Substitutions in an antibody Fv designed against the thiosulfate sulfurtransferase GlpE

The starting design is an antibody Fv that sits across a largely helical face of GlpE, a thiosulfate sulfurtransferase from Gammaproteobacteria. All structures and outcomes here are computed rather than measured, and real binding may differ.

Target sequence: METFTEITPEQAFELVENEGGTLCDIRDARRYAYSHAQEAFHLTNESYGHLLDEVDYDEPLIIMCYHGVSSRNTAQFLVEQGFEQVYSVKGGFDGWVHAGLPIETAY

Starting design: VH: EVQLVESGGGLVKPGGSLRLSCAASGFTFSLFLLNWVRQAPGKGLEWVGRILIQKNGGPTDYAAPVKGRFTISRDDSKNTLYLQMNSLKSEDTAVYYCTTLFLPNFGLELTYYWGQGTLVTVSS VL: QSVLTQPPSVSGAPGQRVTISCTGSSSNIGAAPWVYWYQQLPGTAPKLIIYGNSKRPSGVPDRFSASKSGPSASLAITGLQAEDEADYYCQSYDSSLSSALVFGTGTKVTVL

Predicted starting complex, target first:
């Protein structure tokens, strides 16, 4: 049985930069629009089909919420859909910011 | 509202064939894998098989007792899952359910949606 | 075919606590997959009451709780009520069977 792996924000950044990983942000639209990790894909019910068009089952998927708790549900869902490399970011976007990693803002 | 509705059950003789359908609504059917699960009268739940999404070739997996006799397929244009059952045996008598794991509004709670079931009776 | 072992029945008086064990193996519960729990009332489809080893969907009373340890899981019902009389199933995945769903043998809860 595949399972997801919990990783630090720094490890998530490395996967995105060096391994072709896709960083998915599951926070609500207002929080995402205000600020999010650089290049993060906003994963919603409406965008999930687009994610499936762009990511194959053997490519890394990295799931981020705000604090690293709810992203585990999404990570487990994706594992059960057949994705082979699924990660959840410890500390979420809050942890990402505290690690000093790149962000995008609406302003 | 998510709904799964099974149909096509009935009485069939051993060695016969039957095709079950599961009509889905309330979600984007083509984006989710689906399972068939059965329950013999007075017995527990037993996984029958599953089908993944068509974008990945629609791979299927089957429980050992049904492998080679049952075929799962899906028609995403009709939002319908199928179970073709051939070479039926008395031990295939059961209520057949379709079910899918669903995550409403990503990050919220997971749930399994189940249909009401359709009864298949294999008897001479 | 792999199966998760549950006691066939448990019983308790109203207000009491009952527990249901679910014993699997290193290829299913022990391989760190999530354990799900279902309640099945007579003549109805199963209803999910626990996901993620211990989490409750909205609308499931907090008197239902669950845990997982190694290859085993447990469901507890506290403050037992008449409407809790049902069959209960655990469910996991089994990596030795191409990640097939594996259900427990089922436990009938009787309210005395």
């Amino acid at each position: 049985m595949e399972t997801f792996t919990e990783i630090t924000p720094e490890q998530a950044f490395e996967l995105v930069e060096n391994e072709g990983g896709t960083l998915c942000d599951i926070r609500d639209a207002r929080r995402y629009a205000y600020s999010h990790a650089q290049e993060a894909f906003h994963l919603t019910n409406e965008s999930y089909g687009h994610l499936l068009d762009e990511v194959d089952y053997d490519e890394p998927l990295i799931i981020m919420c705000y604090h690293g708790v709810s992203s585990r549900n999404t990570a487990q869902f994706l594992v059960e859909q057949g994705f082979e490399q699924v990660y959840s970011v410890k500390g979420g976007f809050d942890g990402w910011v505290h690690a000093g990693l790149p962000i995008e803002t609406a302003y | 509202e998510v709904q799964l509705v099974e149909s096509g059950g009935g009485l069939v003789k051993p060695g016969g064939s039957l095709r079950l359908s599961c009509a889905a609504s309330g979600f984007t059917f083509s984006l989710f894998l689906l399972n068939w699960v059965r329950q013999a009268p007075g017995k527990g739940l037993e996984w029958v098989g599953r089908i993944l999404i068509q974008k990945n070739g629609g791979p299927t997996d089957y429980a050992a007792p049904v492998k080679g006799r049952f075929t799962i397929s899906r028609d995403d244009s009709k939002n319908t899952l199928y179970l073709q059952m051939n070479s039926l045996k008395s031990e295939d008598t059961a209520v057949y359910y379709c079910t899918t794991l669903f995550l409403p509004n990503f990050g919220l709670e997971l749930t399994y949606y189940w249909g009401q079931g359709t009864l298949v009776t294999v008897s001479s | 075919q792999s199966v998760l072992t549950q006691p066939p029945s448990v019983s308790g008086a109203p207000g009491q606590r009952v527990t249901i064990s679910c014993t699997g193996s290193s290829s299913n519960i022990g391989a760190a997959p999530w354990v799900y729990w279902y309640q099945q009332l007579p003549g109805t489809a199963p209803k999910l009451i626990i996901y993620g080893n211990s989490k409750r969907p909205s609308g499931v009373p907090d008197r239902f709780s669950a845990s997982k340890s190694g290859p085993s899981a447990s469901l507890a019902i506290t403050g037992l009520q008449a409407e809790d009389e049902a069959d209960y199933y655990c469910q996991s995945y089994d990596s030795s069977l191409s990640s097939a769903l594996v259900f427990g043998t089922g436990t009938k809860v009787t309210v005395l």

Binder residues carry the prefix H: (heavy chain) or L: (light chain), and target residues carry none. Numbering is sequential along each chain.

CDR-H3 lies at the centre of the site, with H:Phe106 against Leu43, Thr44, Asn45, Tyr48, Thr74 and Phe77, and nearby leucines gathered around Phe77. CDR-H1 runs from Tyr48 and Leu52 to Gln81, while CDR-H2 meets Leu52, Asp53 and Tyr57. In the light chain, L:Trp34 covers Arg72, Asn73 and Gln76, and L:Tyr36 and L:Tyr93 hydrogen-bond to Glu80. Each mutant is built on the best design so far, the incumbent, and compared with it.

(1) If H:Phe106→Asp + L:Trp34→Leu is introduced, binding is predicted to weaken. The aspartate finds no steady partner in place of the phenylalanine's broad packing, and neighbouring H:Gly107 and H:Leu108 lose their backbone hydrogen bonds to Thr74 and Asn73. L:Leu34 keeps Gln76 but no longer reaches Arg72 or Asn73. A carboxylate probably suits the largely nonpolar patch around Leu43 and Phe77 poorly, although either substitution could account for the loss. The starting design remains the incumbent.

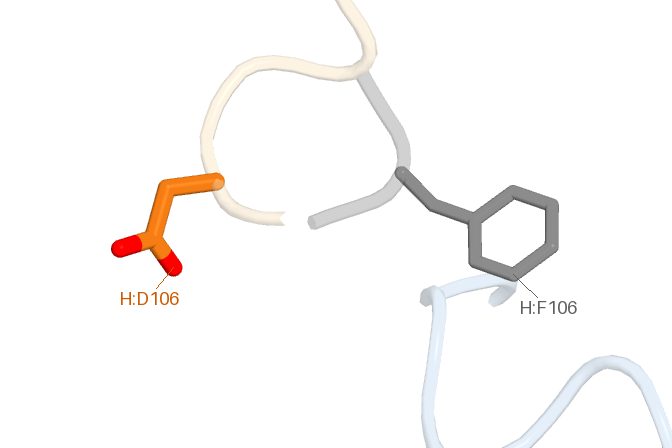
H:Phe106→Asp, with the old binder laid onto the new pose, the old side chain gray and the new one orange; target residues, blue in close-ups, are too distant to be drawn here. These views use one predicted model apiece and draw its polar contacts as dashes; only those that persist from model to model count as bonds in the text.

(2) For H:Phe32→Trp + H:Leu108→Phe, the computed verdict is strongly destabilizing for binding. In the incumbent, H:Phe32 rests on Phe77 and the H:Leu108 backbone bonds to Asn73. The mutant cannot be placed reliably on the target, so its contacts are unknown. Both side chains grow, which makes crowding a plausible cause, and neither substitution is kept.

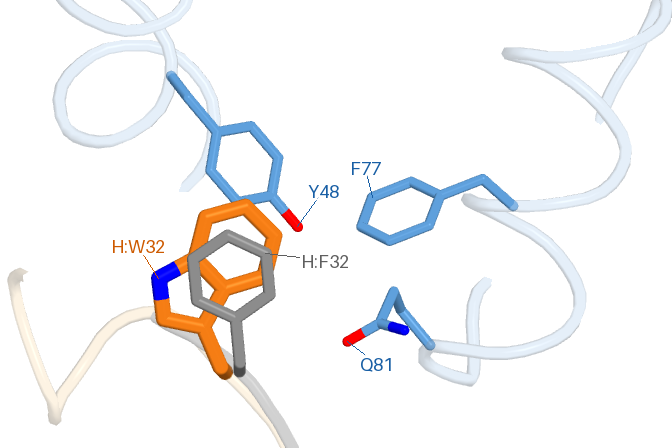
H:Phe32→Trp with target residues Tyr48, Phe77 and Gln81.

(3) H:Leu31→Glu + H:Phe106→Leu is predicted to be unfavorable against GlpE. H:Glu31 preserves the packing on Tyr48, Gly49 and Leu52 and adds a hydrogen bond to the Gly49 backbone. H:Leu106 holds Leu43, Thr44 and Asn45 but gives up Tyr48, Thr74 and Phe77, while H:Asn105 loses its hydrogen bonds to Asn45. The losses cluster in CDR-H3, suggesting that a short, branched side chain fits there poorly, though a cost from the glutamate is not excluded. The incumbent stands.

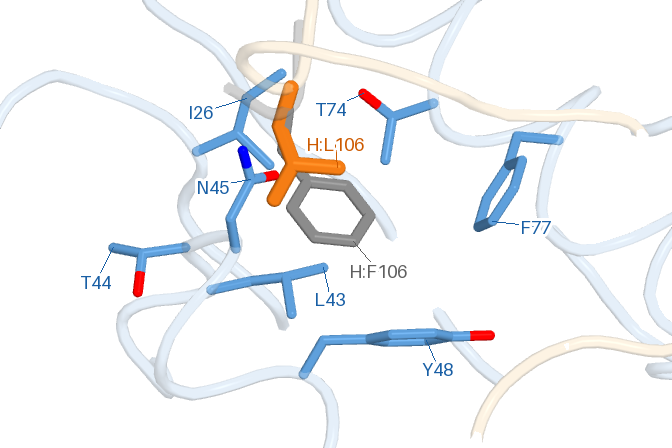
H:Phe106→Leu with target residues including Leu43, Thr44, Asn45, Tyr48 and Phe77.

(4) The H:Leu33→Trp + H:Lys55→Arg mutant is assessed next, and its modelled binding is far weaker than the incumbent's. Beforehand, H:Leu33 packs against Gln81 and bonds to it through the backbone, and H:Lys55 lies against Leu52 and Asp53. No dependable pose emerges for the mutant. Since arginine preserves the charge, the bulky tryptophan is the likelier cause, but the pair does not isolate it. Both are discarded.

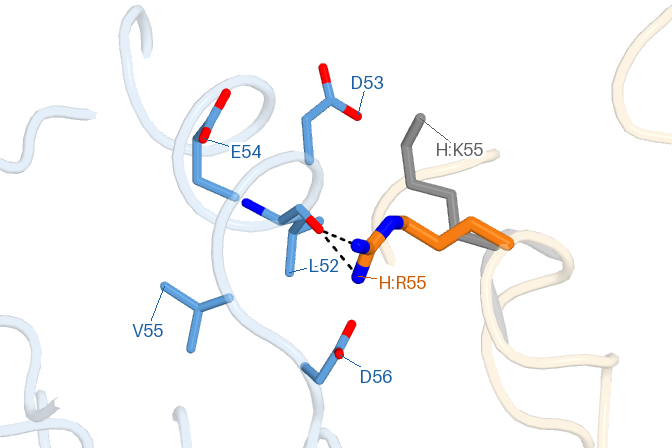
H:Lys55→Arg with the target stretch from Leu52 to Asp56.

(5) If H:Leu52→Lys + H:Phe106→Met is introduced, binding is expected to improve. H:Lys52 rests on Tyr57 as the leucine did. H:Met106 keeps Leu43, Thr44 and Asn45, trades the ring's other contacts for Ile26, and forms a backbone hydrogen bond to Asn45. H:Asn105 releases Asn45, but the backbones of H:Leu103 and H:Gly107 gain bonds to Asn45 and Asn73, respectively, and H:Phe32 picks up Tyr48. The flexible, unbranched methionine may reach where leucine cannot, and the lysine may suit the acidic surface near Tyr57. The substitutions share the credit and are carried forward together.

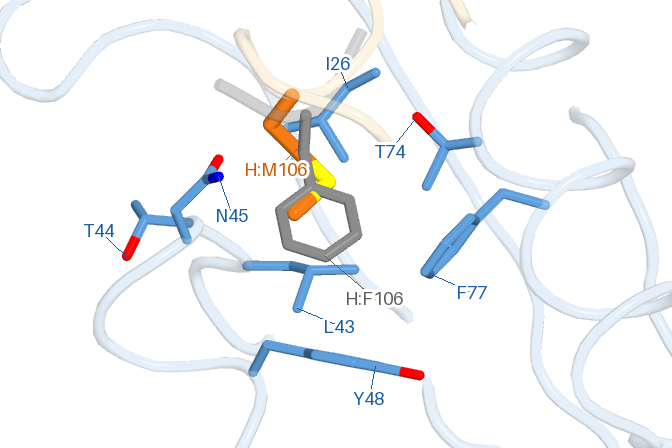
H:Phe106→Met with target residues including Ile26, Leu43, Thr44, Asn45 and Tyr48.

(6) The change H:Leu33→Arg + H:Lys55→His is predicted to destabilize binding severely. In the incumbent, H:Leu33 still engages Gln81, while H:Lys55 touches Leu52 and Asp53, bonds to the Leu52 backbone and forms a salt bridge with Asp56. The mutant's placement is too uncertain to show what replaces these contacts. A large loss again accompanies a bigger residue in place of H:Leu33, hinting at limited room by Gln81, although removing the lysine's charge may contribute. The incumbent is unchanged.

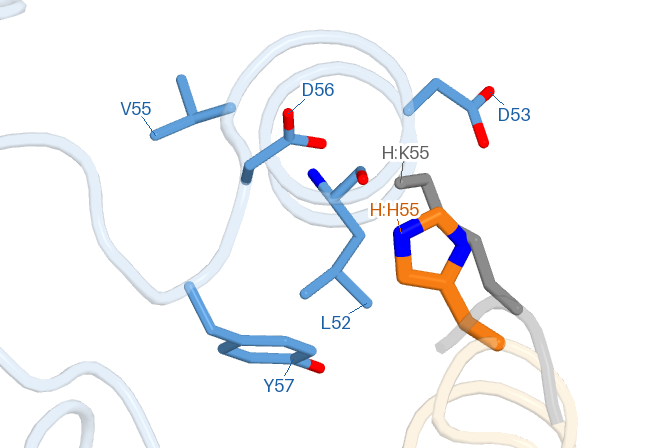
H:Lys55→His with target residues Leu52, Asp53, Val55, Asp56 and Tyr57.

(7) H:Asn56→Lys is computed to be favorable against the target. The asparagine's hydrogen bond to Tyr57 disappears, but the lysine still lies along that ring, bonds to the backbones of Leu52 and Val55, and forms a salt bridge with Asp56. H:Lys55 exchanges its Leu52 contacts and Asp53 packing for a salt bridge with Asp53. The gain belongs to this single substitution, probably because a long cationic side chain can reach both the carbonyls and the carboxylate here. This mutant becomes the incumbent.

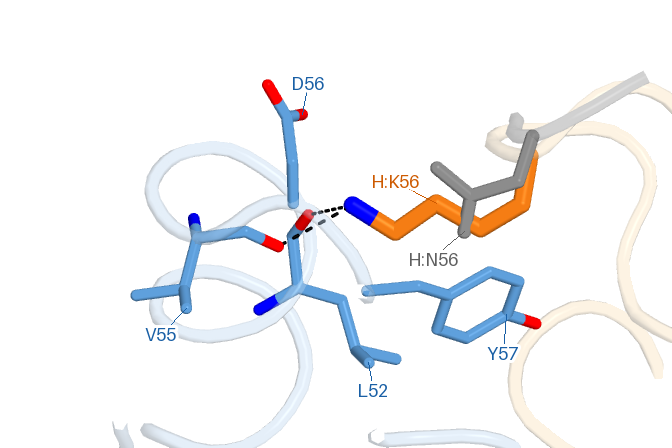
H:Asn56→Lys with target residues Leu52, Val55, Asp56 and Tyr57.

(8) For the L:Ser99→Asn mutant, predicted binding is on par with that of the incumbent. The CDR-L3 serine hydrogen-bonds to Glu2, whereas the asparagine touches Met1 and bonds to its backbone. This looks like an even exchange at the target's N-terminus, and the serine stays.

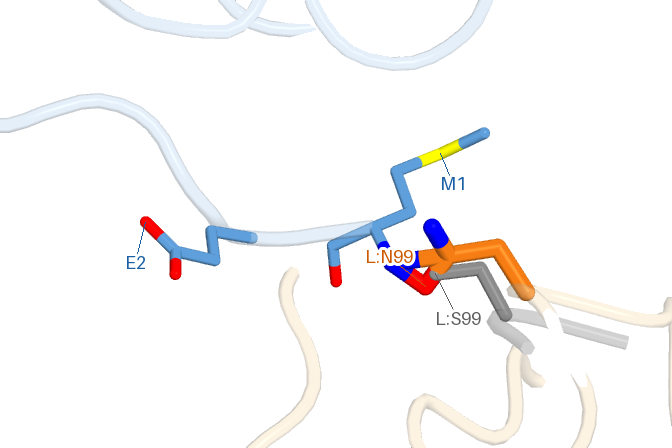
L:Ser99→Asn with target residues Met1 and Glu2.

(9) If H:Leu103→Tyr is introduced, binding is expected to weaken. The CDR-H3 leucine contacts both Thr74 and Phe77, but the tyrosine retains only Phe77. A compact aliphatic side chain appears to fit this helix surface better than a larger ring with a polar tip. The leucine is retained.

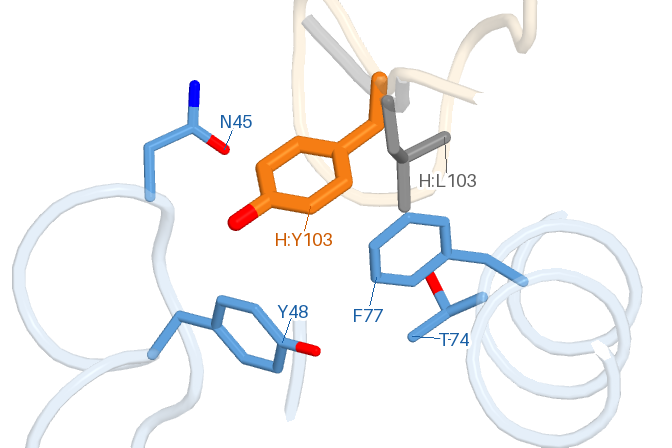
H:Leu103→Tyr with target residues Asn45, Tyr48, Thr74 and Phe77.

(10) For H:Tyr112→Gly + L:Tyr36→Phe, the predicted verdict is strongly destabilizing for binding. Both tyrosines, from CDR-H3 and CDR-L1, hydrogen-bond to Glu80 in the incumbent, and the mutant has no trustworthy pose. Removing their hydroxyls plausibly leaves the carboxylate short of donors, though glycine may also loosen CDR-H3. Neither substitution goes forward.

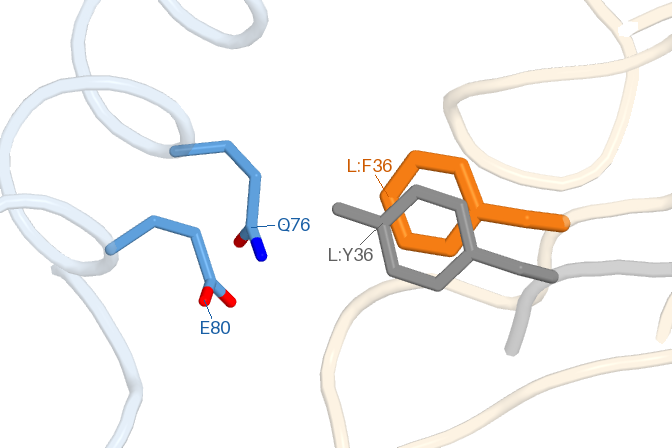
L:Tyr36→Phe with target residues Gln76 and Glu80.

(11) H:Lys55→Ser + H:Pro104→Ser has essentially no predicted effect on binding. H:Ser55 only grazes Asp53, where the lysine made a salt bridge, and H:Ser104 lacks the proline's backbone bond to Asn45. H:Met106 leaves Ile26 and takes over from H:Gly107 in bonding to Thr74, while H:Leu103 gains Asn73. The salt bridge may be worth little, or the CDR-H3 adjustments may offset its loss. The incumbent is kept.

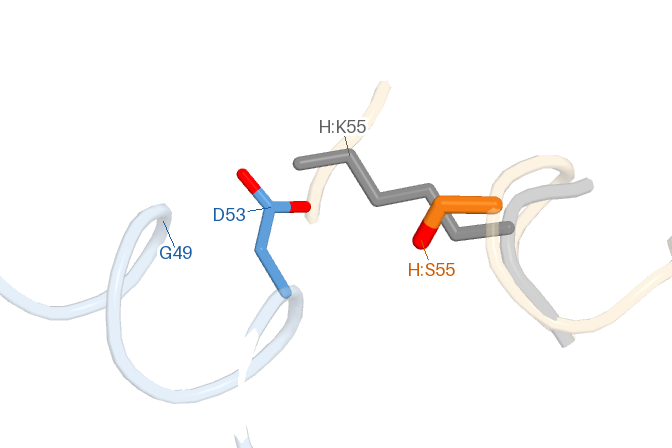
H:Lys55→Ser with target residues Gly49 and Asp53.

(12) With H:Leu103→Arg + L:Tyr36→Phe, modelled binding is far weaker than the incumbent's. The original residues supply packing on Thr74 and Phe77 and a hydrogen bond to Glu80, respectively, and the mutant settles into no convincing position. A charge beside Phe77 and a missing donor at Glu80 could each be costly. L:Tyr36→Phe again accompanies a large loss, but in neither case is it tested alone. Both substitutions are dropped.

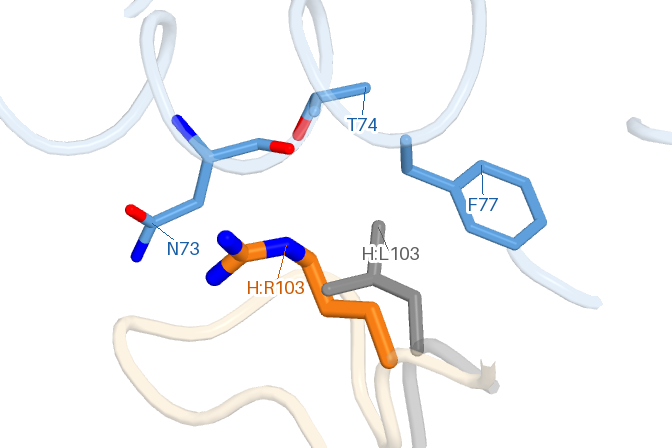
H:Leu103→Arg, with the mutant laid onto the earlier design's pose, beside target residues Asn73, Thr74 and Phe77.

(13) If L:Pro33→Glu + L:Tyr93→Leu is introduced, binding is predicted to improve. The CDR-L1 proline only brushes Glu2, whereas the glutamate lies against Glu2 and Thr3. In CDR-L3, L:Leu93 still touches Glu80 but gives up the hydrogen bond. H:Lys55 gains packing on Asp53, and H:Leu110 on Gln76. Added packing may outweigh the lost bond, but the contacts explain the gain only partly, since an acid now sits beside Glu2. Both substitutions enter the incumbent, their separate effects unknown.

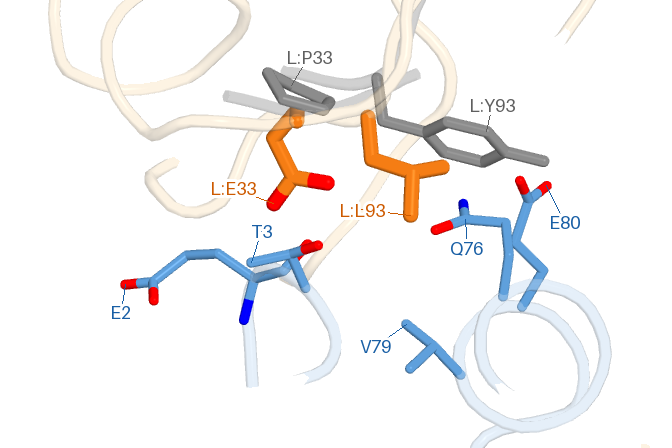
L:Pro33→Glu + L:Tyr93→Leu with target residues Glu2, Thr3, Gln76, Val79 and Glu80.

(14) For L:Ser99→Asn on this new background, the computed verdict is neutral for binding. The serine now bonds to the Met1 backbone, while the asparagine makes only glancing contact with Val79. As in mutant 8, the particular contact made here seems to matter little, and the serine stays.

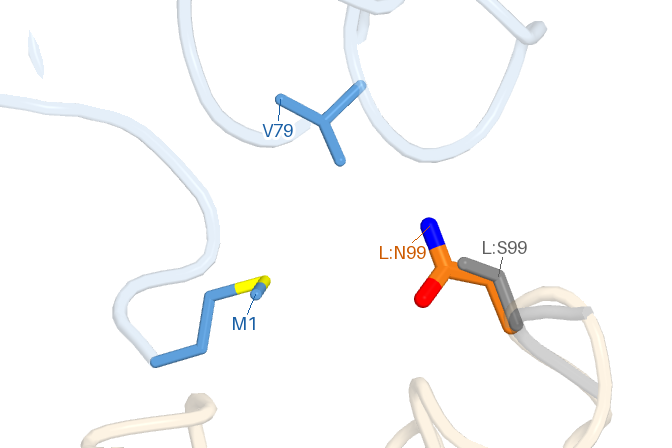
L:Ser99→Asn with target residues Met1 and Val79.

The best design overall is mutant 13, which carries H:Leu52→Lys + H:Asn56→Lys + H:Phe106→Met + L:Pro33→Glu + L:Tyr93→Leu. Its interface is modelled with confidence, and its predicted binding is far better than that of the starting design.

Final design: VH: EVQLVESGGGLVKPGGSLRLSCAASGFTFSLFLLNWVRQAPGKGLEWVGRIKIQKKGGPTDYAAPVKGRFTISRDDSKNTLYLQMNSLKSEDTAVYYCTTLFLPNMGLELTYYWGQGTLVTVSS VL: QSVLTQPPSVSGAPGQRVTISCTGSSSNIGAAEWVYWYQQLPGTAPKLIIYGNSKRPSGVPDRFSASKSGPSASLAITGLQAEDEADYYCQSLDSSLSSALVFGTGTKVTVL

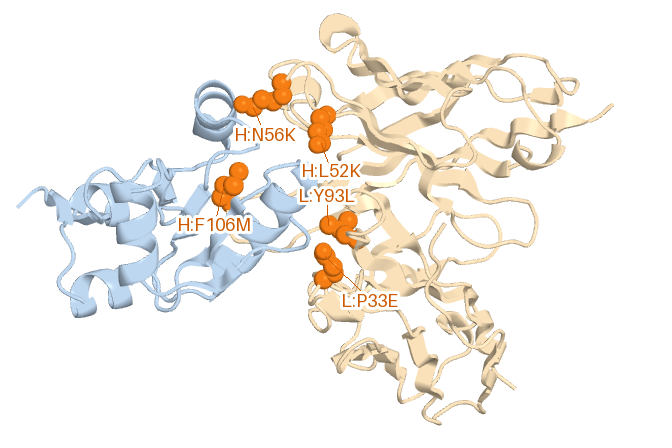
The whole final complex, with the target pale blue, the binder pale orange and the side chains that differ from the start as orange spheres.

Against GlpE, the predictions favor a nonpolar centre, with H:Phe32, H:Leu101, H:Leu103 and H:Leu110 around Phe77 and the CDR-H3 backbone bonded to Asn45, Asn73 and Thr74. Leucine is preferred to tyrosine at H:103. At H:106, flexible methionine reaching toward Ile26 and Leu43 accompanies a gain, whereas leucine and aspartate accompany losses, always alongside another substitution.

Around that centre, they favor a long cationic side chain facing Asp56 and Tyr57, most clearly H:Lys56, and tyrosine donors to Glu80 at L:36 and H:112. The hydroxyl at L:93 appears dispensable, at least alongside L:Glu33, while L:99 tolerates asparagine and H:55 and H:104 together tolerate serine. On the evidence of paired substitutions only, the predictions argue against enlarging H:32, H:33 or H:108, shrinking L:Trp34, placing charge at H:103 or H:106, and stripping Glu80 of its remaining tyrosine partners.